# Editing a minibinder against 5-formyltetrahydrofolate cyclo-ligase

Target, the Eubacteriales enzyme or possibly one domain of it: MKLINTDRFAAEAKFVRLRRYRDADVVMCYVSTKEEADTWWLLKTILQDGKLPAVPRVDGDTMEFYIIESLNELEPGKFGIFEPLQQCRIYLPGGAELMAVPGVRFDESCNRMGHGRGYYDKYFGKYGQECFFKVALTTEDCVEEELADRKPHDIPMDVILTEKRVIQRDRCTVER

Starting design, a 68-residue minibinder: QEDIEFAEVDIEIIKDFFREQFEKNGLTEDEFVRLFRAVFEDAEDEEEYERLFEEFLAFYDELVRARQ

Here is the predicted structure of the unmutated complex.
């Protein structure tokens, strides 16, 4: 029997249990579509914890993150993805940033494949990938042993959270 | 590489998560328990895990009752 809806939500509950989350003042987080892990709860929770979400907006070939102080500052954008209002201030990463990262497929070495546009990889390249602690929120069925079609310039995650485990880069999986 | 760490859980945040999933998806008790096991799969303190489990089962009963 196929696991239903609840598996796709466990990762975000695990995300807020991370010490890096508890210590963060700003959390960089995407706004989920219906097919992704439900980051709407996560965005609300960040605000309720007295923290600020920084949310992406795509303008042409460029992606930047913007601070929101309320979910009301999100509006429908391109392709039906909610984006921050134009007046929201840009968030410039200063290092030690915690980011929830979307993706379509992952592997046990924490490689990620997105939707093919490369916005996150370009973003990491622009600001330096070491500025970010990159956490993927996904389900176990999206994790393969190895992404054979991975490109050399693709930026891996630091951690993958699934309903079954925590996968850490350079340690493959957290032992039971 | 920094080792991943989990902080002590603010249980009310996690309960809010479970309430939202219950309200949106109409979780059965089995689905609720499955979600609990997934969220706390890395727990090492067996006594605390069991205490949380009992607390969350009671919370499920509250959610079911509140819907009636």
């Amino acid at each position: 029997m196929k696991l239903i809806n609840t598996d796709r939500f466990a990762a975000e509950a695990k995300f807020v249990r991370l010490r890096r989350y508890r210590d963060a003042d700003v959390v960089m987080c995407y706004v989920s579509t219906k097919e992704e892990a439900d980051t709407w709860w996560l965005l609300k929770t960040i605000l309720q914890d007295g923290k600020l979400p920084a949310v992406p907006r795509v303008d042409g070939d460029t992606m930047e993150f913007y601070i929101i102080e309320s979910l009301n500052e999100l509006e429908p954008g391109k392709f039906g993805i909610f984006e921050p209002l134009q007046q929201c201030r840009i968030y410039l990463p200063g290092g030690a940033e915690l980011m929830a990262v979307p993706g379509v497929r992952f592997d046990e070495s924490c490689n990620r494949m997105g939707h093919g546009r490369g916005y996150y990889d370009k973003y990491f390249g622009k600001y330096g990938q070491e500025c970010f602690f990159k956490v993927a929120l996904t389900t176990e069925d999206c994790v393969e042993e190895e992404l054979a079609d991975r490109k050399p310039h693709d930026i891996p995650m630091d951690v993958i959270l699934t309903e079954k485990r925590v996968i850490q880069r350079d340690r493959c999986t957290v032992e039971r | 590489q920094e080792d991943i760490e989990f902080a002590e859980v603010d249980i009310e945040i996690i309960k809010d998560f479970f309430r939202e999933q219950f309200e949106k998806n109409g979780l059965t008790e089995d689905e609720f328990v499955r979600l609990f096991r997934a969220v706390f799969e890395d727990a090492e303190d067996e006594e605390e895990y069991e205490r949380l489990f009992e607390e969350f089962l009671a919370f499920y009963d509250e959610l079911v009752r509140a819907r009636q």

The target site spanned an N-terminal loop and helix (roughly Leu3 to Arg22), a second helix bearing Trp41 and Lys44, and a strand-and-loop region around Val159 to Arg171. The binder met it with an extended N-terminal tail, two helices and the loop after them. All structures and binding effects described here were predicted by computation, not measured.

## Trial 1: E2S

E2S left predicted binding about the same. Glu2, in the binder's tail, had only grazed target Gln168, and serine found no lasting partner. The neighboring Asp3 lost its salt bridge to target Arg171 at no evident cost.

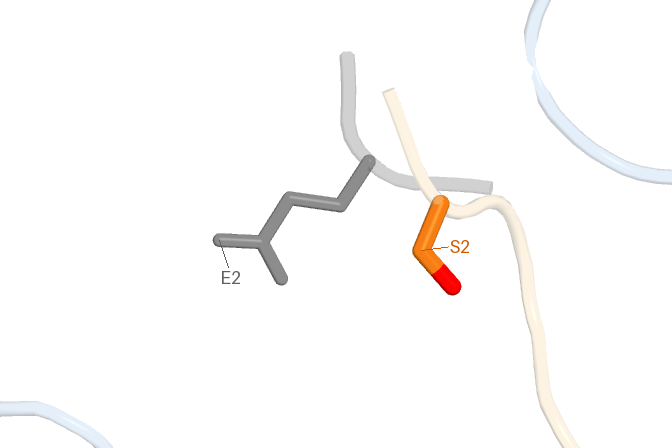
E2S, with no target residue near enough to draw; close-ups show old side chains in gray, new ones in orange and target residues in blue. Only one of the repeated predictions is pictured each time, with dashes for its possible hydrogen bonds; only those that persist from model to model count as bonds in the text.

## Trial 2: E31M+R34S

With E31M+R34S, the modelled interaction was essentially unchanged. In the binder's second helix, position 31 stayed at the fringe, near target Thr6. Arg34 had rested against target Leu3 and formed a salt bridge with target Asp7. Serine hydrogen-bonded to that aspartate instead, suggesting the charge pair was dispensable.

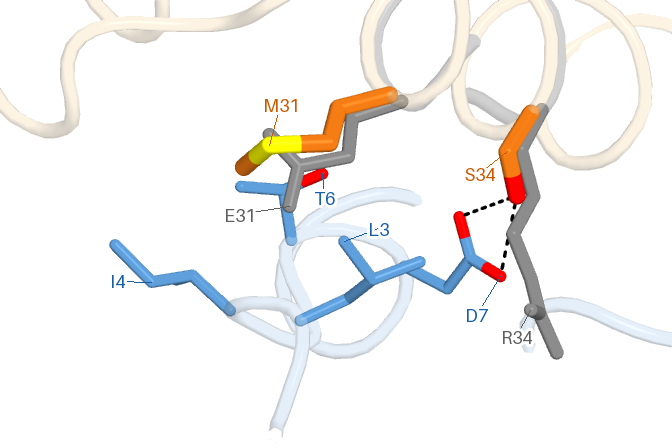
E31M+R34S beside target Leu3, Ile4, Thr6 and Asp7.

## Trial 3: D3S+F40K

D3S+F40K was a far poorer predicted binder, with no reliable placement on the target. Binder Asp3 had paired with target Arg171, while Phe40, in the second helix, had brushed target Arg17. Lysine may have been repelled by that arginine or disturbed the binder's own packing, but the edits were not separated.

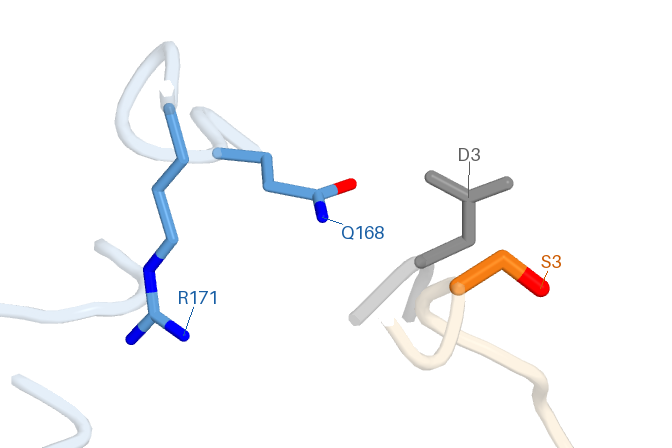
D3S with target Gln168 and Arg171.

## Trial 4: I4L+E41N

I4L+E41N was predicted to stabilize the complex and became the working design. In the tail, Leu4 kept isoleucine's contacts with target Val159 and Gln168 but lost others, including those with target Leu18 and Val166.

In the loop after the second helix, Glu41 had formed a salt bridge with target Lys14. Asn41 hydrogen-bonded to that lysine and to the backbone of target Glu163 and Lys164, and binder Ala38 gained a backbone hydrogen bond to the same Lys14. An amide can both donate and accept hydrogen bonds, which may suit this spot, though neither edit was tested alone.

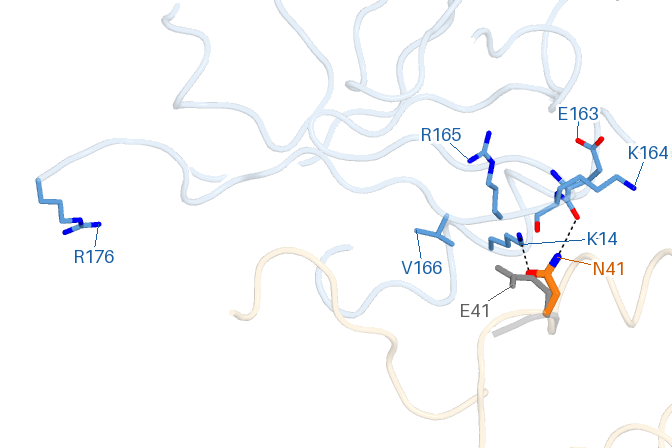
E41N among target Lys14, Glu163, Lys164 and Val166.

## Trial 5: Q21E+N25F

Predicted binding was much weaker with Q21E+N25F. Binder Gln21, in the first helix, had lain against target Phe9, and binder Asn25 against target Ile4. The variant had no dependable pose to inspect. Placing a carboxylate against an aromatic face may have been costly, but this trial could not apportion the loss.

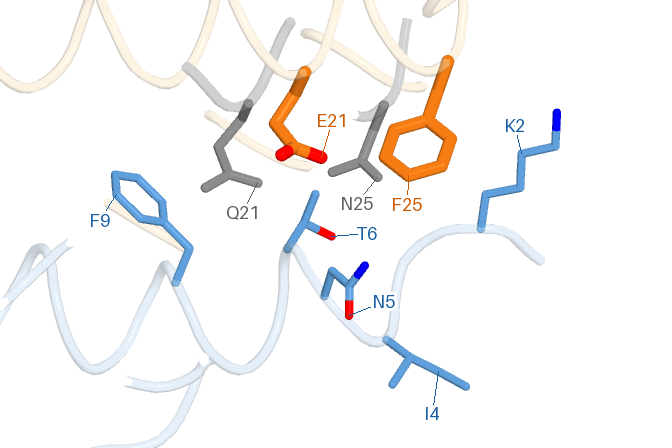
Q21E+N25F near target Ile4, Thr6 and Phe9.

## Trial 6: E5N

E5N made the modelled interaction much weaker. Glu5, in the tail, had engaged target Arg19 through backbone hydrogen bonding, side-chain packing and a salt bridge. Asparagine preserved only the backbone link, so an acidic side chain seemed important beside this arginine.

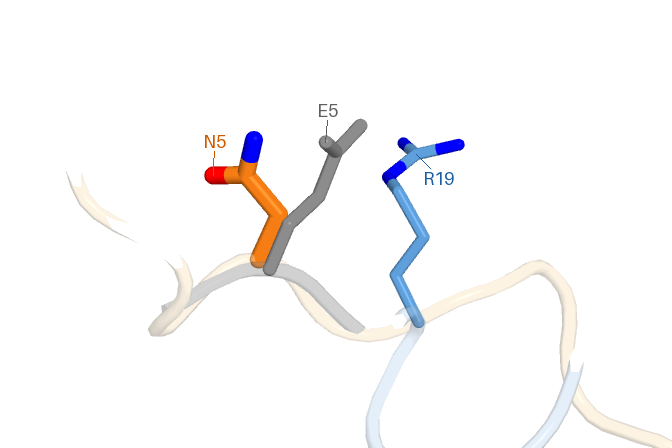
E5N beside target Arg19.

## Trial 7: I14M

I14M was a far better predicted binder and was carried forward. Ile14, in the first helix, had touched target Arg17, and methionine reached target Ala13 as well. Its longer, unbranched side chain probably fitted the target's helix more closely. Binder Asp42 also picked up a contact with target Val166.

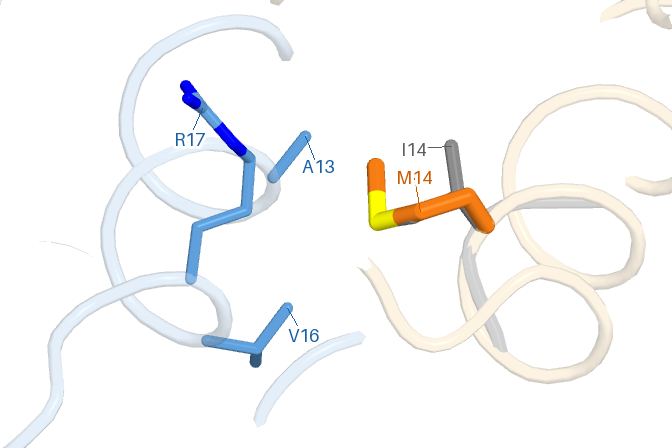
I14M against target Ala13, Val16 and Arg17.

## Trial 8: L4V+R34E

L4V+R34E neither strengthened nor weakened predicted binding appreciably. Binder Val4 kept target Val159 and Gln168, gaining a backbone hydrogen bond to the latter, but missed target Leu18, which leucine had reached in the working design. Binder Glu34 gave up the salt bridge to target Asp7. Both positions appeared tolerant, unless their effects cancelled.

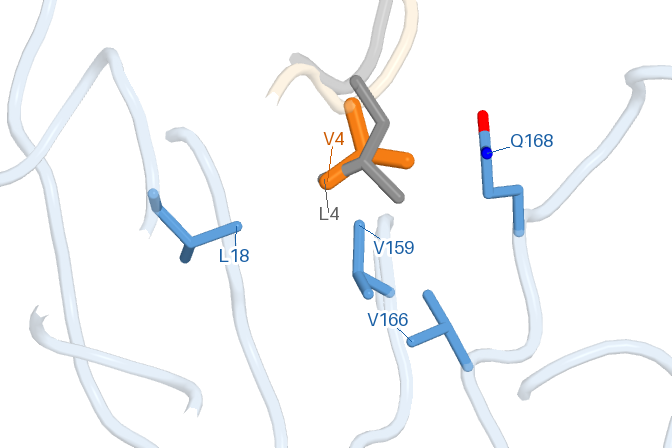
L4V among target Leu18, Val159, Val166 and Gln168.

## Trial 9: D3L

The modelled interaction held steady with D3L. Aspartate and leucine alike only skimmed target Gln168, so the added hydrophobic bulk apparently found little to cover. Next door, binder Leu4 exchanged target Gln168 for target Phe133.

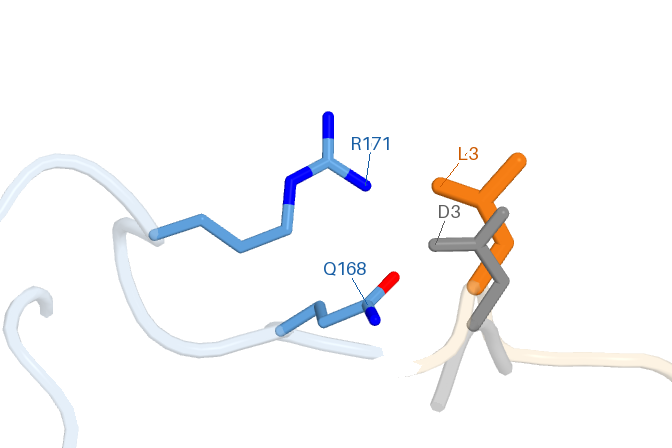
D3L near target Gln168 and Arg171.

## Trial 10: E2S+R34E

E2S+R34E was about as good a predicted binder as the working design. Binder Glu2 had by then been modelled in a salt bridge with target Arg20, and binder Arg34 still paired with target Asp7. Both replacements made only glancing contacts, suggesting that neither salt bridge contributed much.

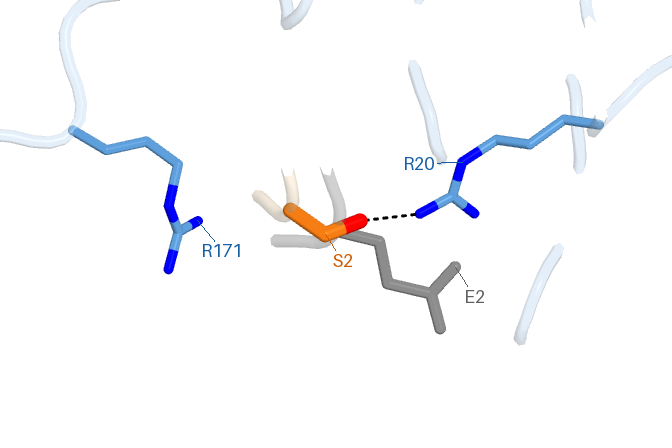
E2S near target Arg20 and Arg171.

## Trial 11: D10V

D10V was predicted to destabilize the complex greatly, and no trustworthy pose emerged. Asp10, just before the binder's first helix, had formed a salt bridge with target Arg22, which valine cannot do. Aspartate also often caps the start of a helix, so the edit may have cost both a contact and local structure.

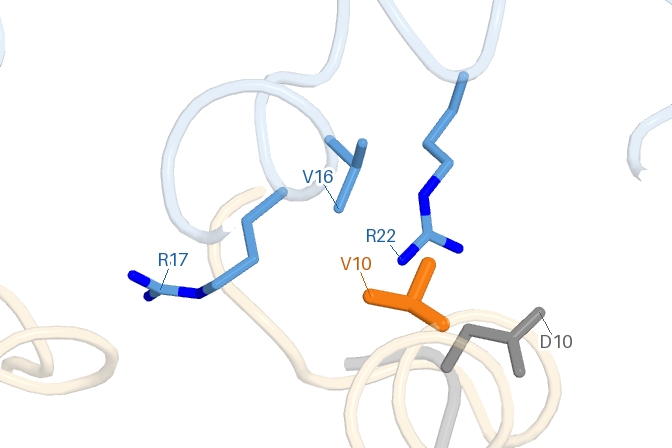
D10V laid onto the earlier design's pose, with target Val16, Arg17 and Arg22.

## Trial 12: F17R+E20R

With F17R+E20R, predicted binding became far weaker and the binder's position uncertain. In the first helix, Phe17 had contacted target Phe9, Ala13 and Trp41, while Glu20 had leaned on that tryptophan and paired with target Lys44. The edits put one charge into a hydrophobic patch and reversed another beside a lysine. Either could have caused the loss.

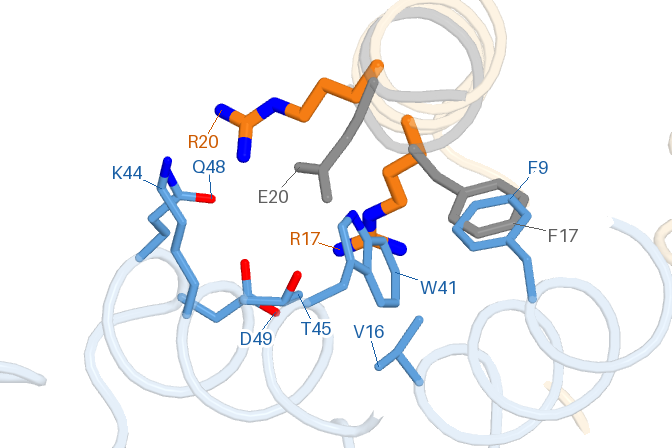
F17R+E20R with target Phe9, Val16, Trp41 and Lys44.

## Trial 13: N25F+A43I

N25F+A43I gave stronger predicted binding and became the working design. Binder Asn25 had touched only target Ile4, whereas phenylalanine spread across target Ile4, Thr6 and Phe9. In the loop after the second helix, Ile43 reached target Arg17, where alanine had made no lasting contact.

Both edits added nonpolar contact, so neither could claim the gain alone. Phe25 being acceptable here did point toward Q21E as the likelier problem in trial 5.

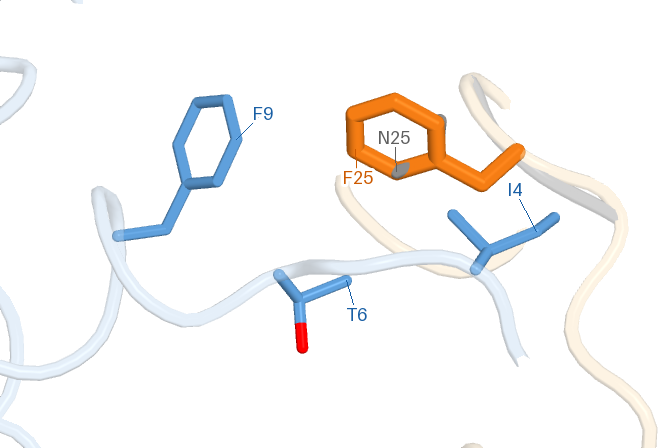
N25F against target Ile4, Thr6 and Phe9.

## Trial 14: D3E

D3E made no real difference to predicted binding. In the working design, binder Asp3 had settled against target Phe133 and paired with target Arg20. The longer glutamate paired with target Arg171 instead. Such easy switching suggested that the tip of the tail had no essential partner.

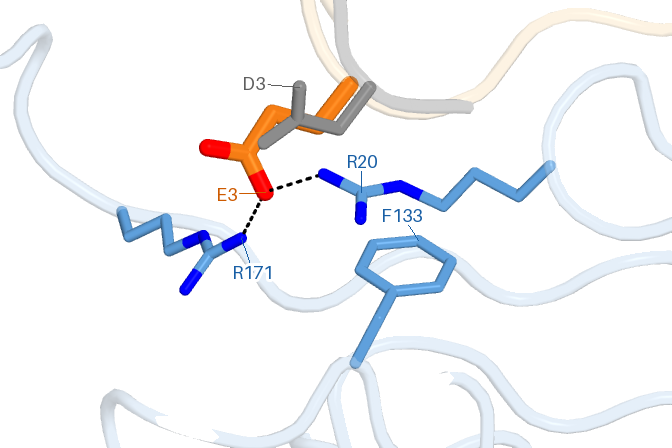
D3E with target Arg20, Phe133 and Arg171.

## Trial 15: Q1N+A38S

Q1N+A38S left the modelled interaction roughly where it was. The binder's first residue lost a faint contact with target Arg171. In the second helix, Ser38 kept alanine's contacts with target Lys14 and Glu163 and added a hydrogen bond to the latter's backbone. Binder Glu31 meanwhile lost its hydrogen bond to the backbone of target Ile4, which may have offset any benefit.

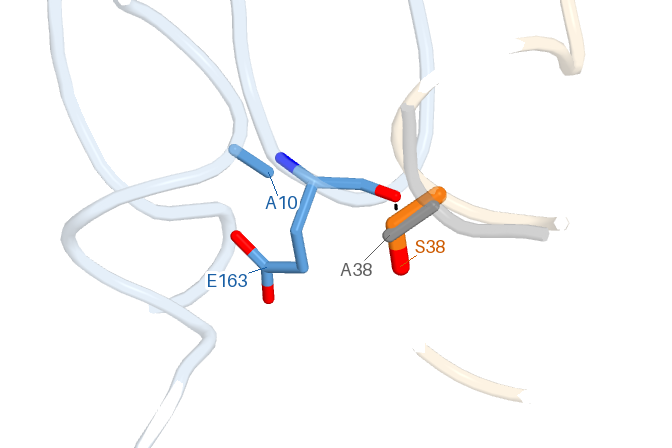
A38S near target Ala10 and Glu163.

## Trial 16: F6S

F6S was a poorer predicted binder. Phe6, in the tail, had nestled against target Arg17, Leu18 and Val166. Serine made only marginal contacts, and binder Ala7 no longer rested on target Arg19. The ring had probably filled a nonpolar hollow and helped hold the tail in place.

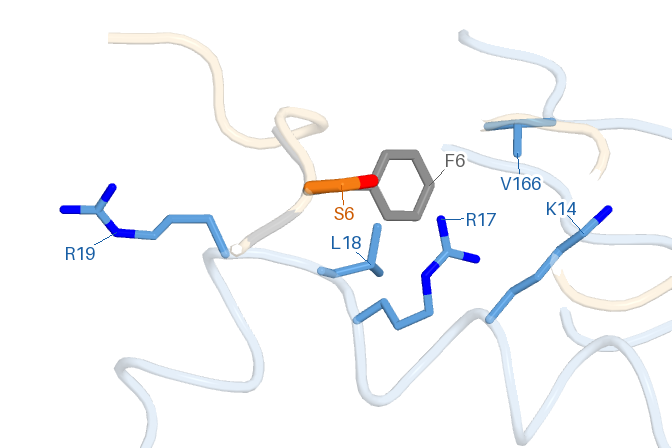
F6S among target Arg17, Leu18, Arg19 and Val166.

## Trial 17: D3N+E5D

Predicted binding stayed level with D3N+E5D. Binder Asn3 lost aspartate's contacts with target Arg20 and Phe133, but binder Glu2 and Leu4, respectively, took them over. Binder Asp5 kept the backbone link and packing with target Arg19 and formed a salt bridge that Glu5 lacked in this working design. Since the similarly sized asparagine had fared badly in trial 6, charge seemed to matter more than length at position 5.

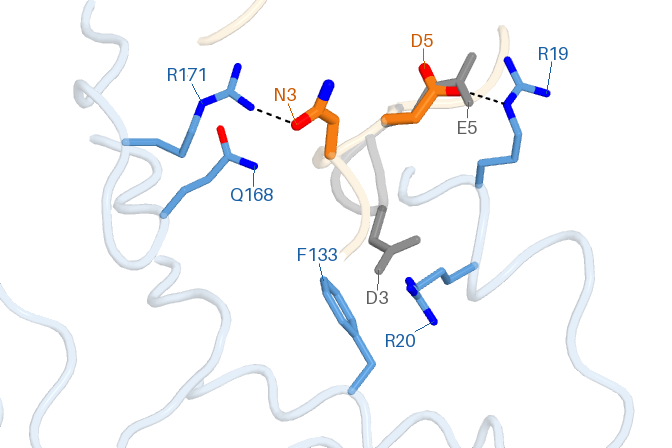
D3N+E5D with target Arg19, Arg20, Phe133, Gln168 and Arg171.

## Trial 18: L35M

L35M had no appreciable effect on the modelled interaction. Methionine, in the second helix, made fuller contact with target Thr6 than leucine had, while binder Glu31 lost its hydrogen bond to the backbone of target Ile4. The two changes may have balanced out.

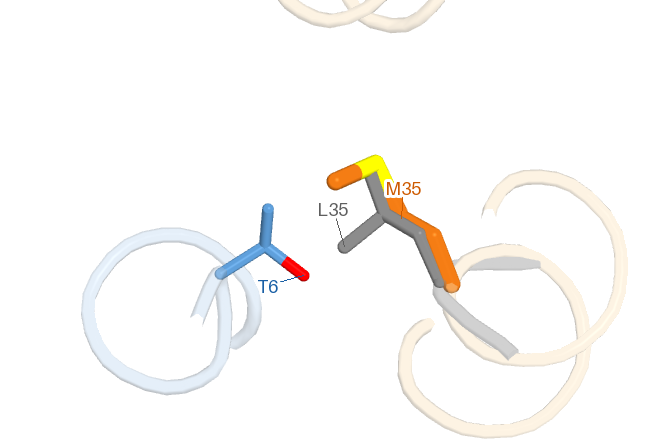
L35M beside target Thr6.

## The best design

The best design came from trial 13 and carried I4L+I14M+N25F+E41N+A43I. It was a far better predicted binder than the start, with a confidently modelled interface.

Final sequence: QEDLEFAEVDIEIMKDFFREQFEKFGLTEDEFVRLFRAVFNDIEDEEEYERLFEEFLAFYDELVRARQ

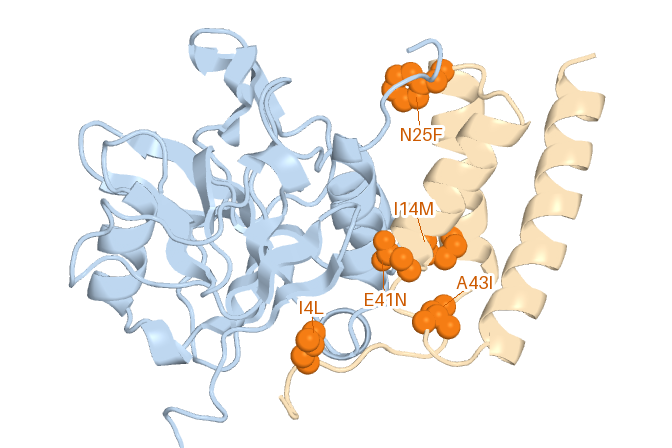
The final complex, with the target in pale blue, the binder in pale orange and side chains that differ from the start as orange spheres.

## What this target wants from a binder

The predictions favored a tail that hydrogen-bonded along the backbone of target Arg17 and Arg19. They favored acids at binder positions 5 and 10, facing target Arg19 and Arg22, and a large nonpolar residue at 6, against target Leu18 and Val166. Several aliphatic side chains served at binder position 4.

In the first helix, Met14 against target Ala13 and Arg17 gave the clearest single gain. Binder Phe17 and Glu20, covering target Trp41 and meeting target Lys44, looked worth keeping. Binder Phe25 on the target's N-terminal patch, Asn41 beside the backbone of target Glu163 and Lys164, and Ile43 on target Arg17 were also favored, though each arrived with another edit.

The predictions argued against neutralizing binder positions 5 or 10 and against shrinking Phe6. With less certainty, because the edits were paired, they also disfavored an acid at binder position 21 and positive charges at 17, 20 or 40. Binder positions 1 to 3, 31, 34, 35 and 38 accepted substitutions but offered no predicted gain.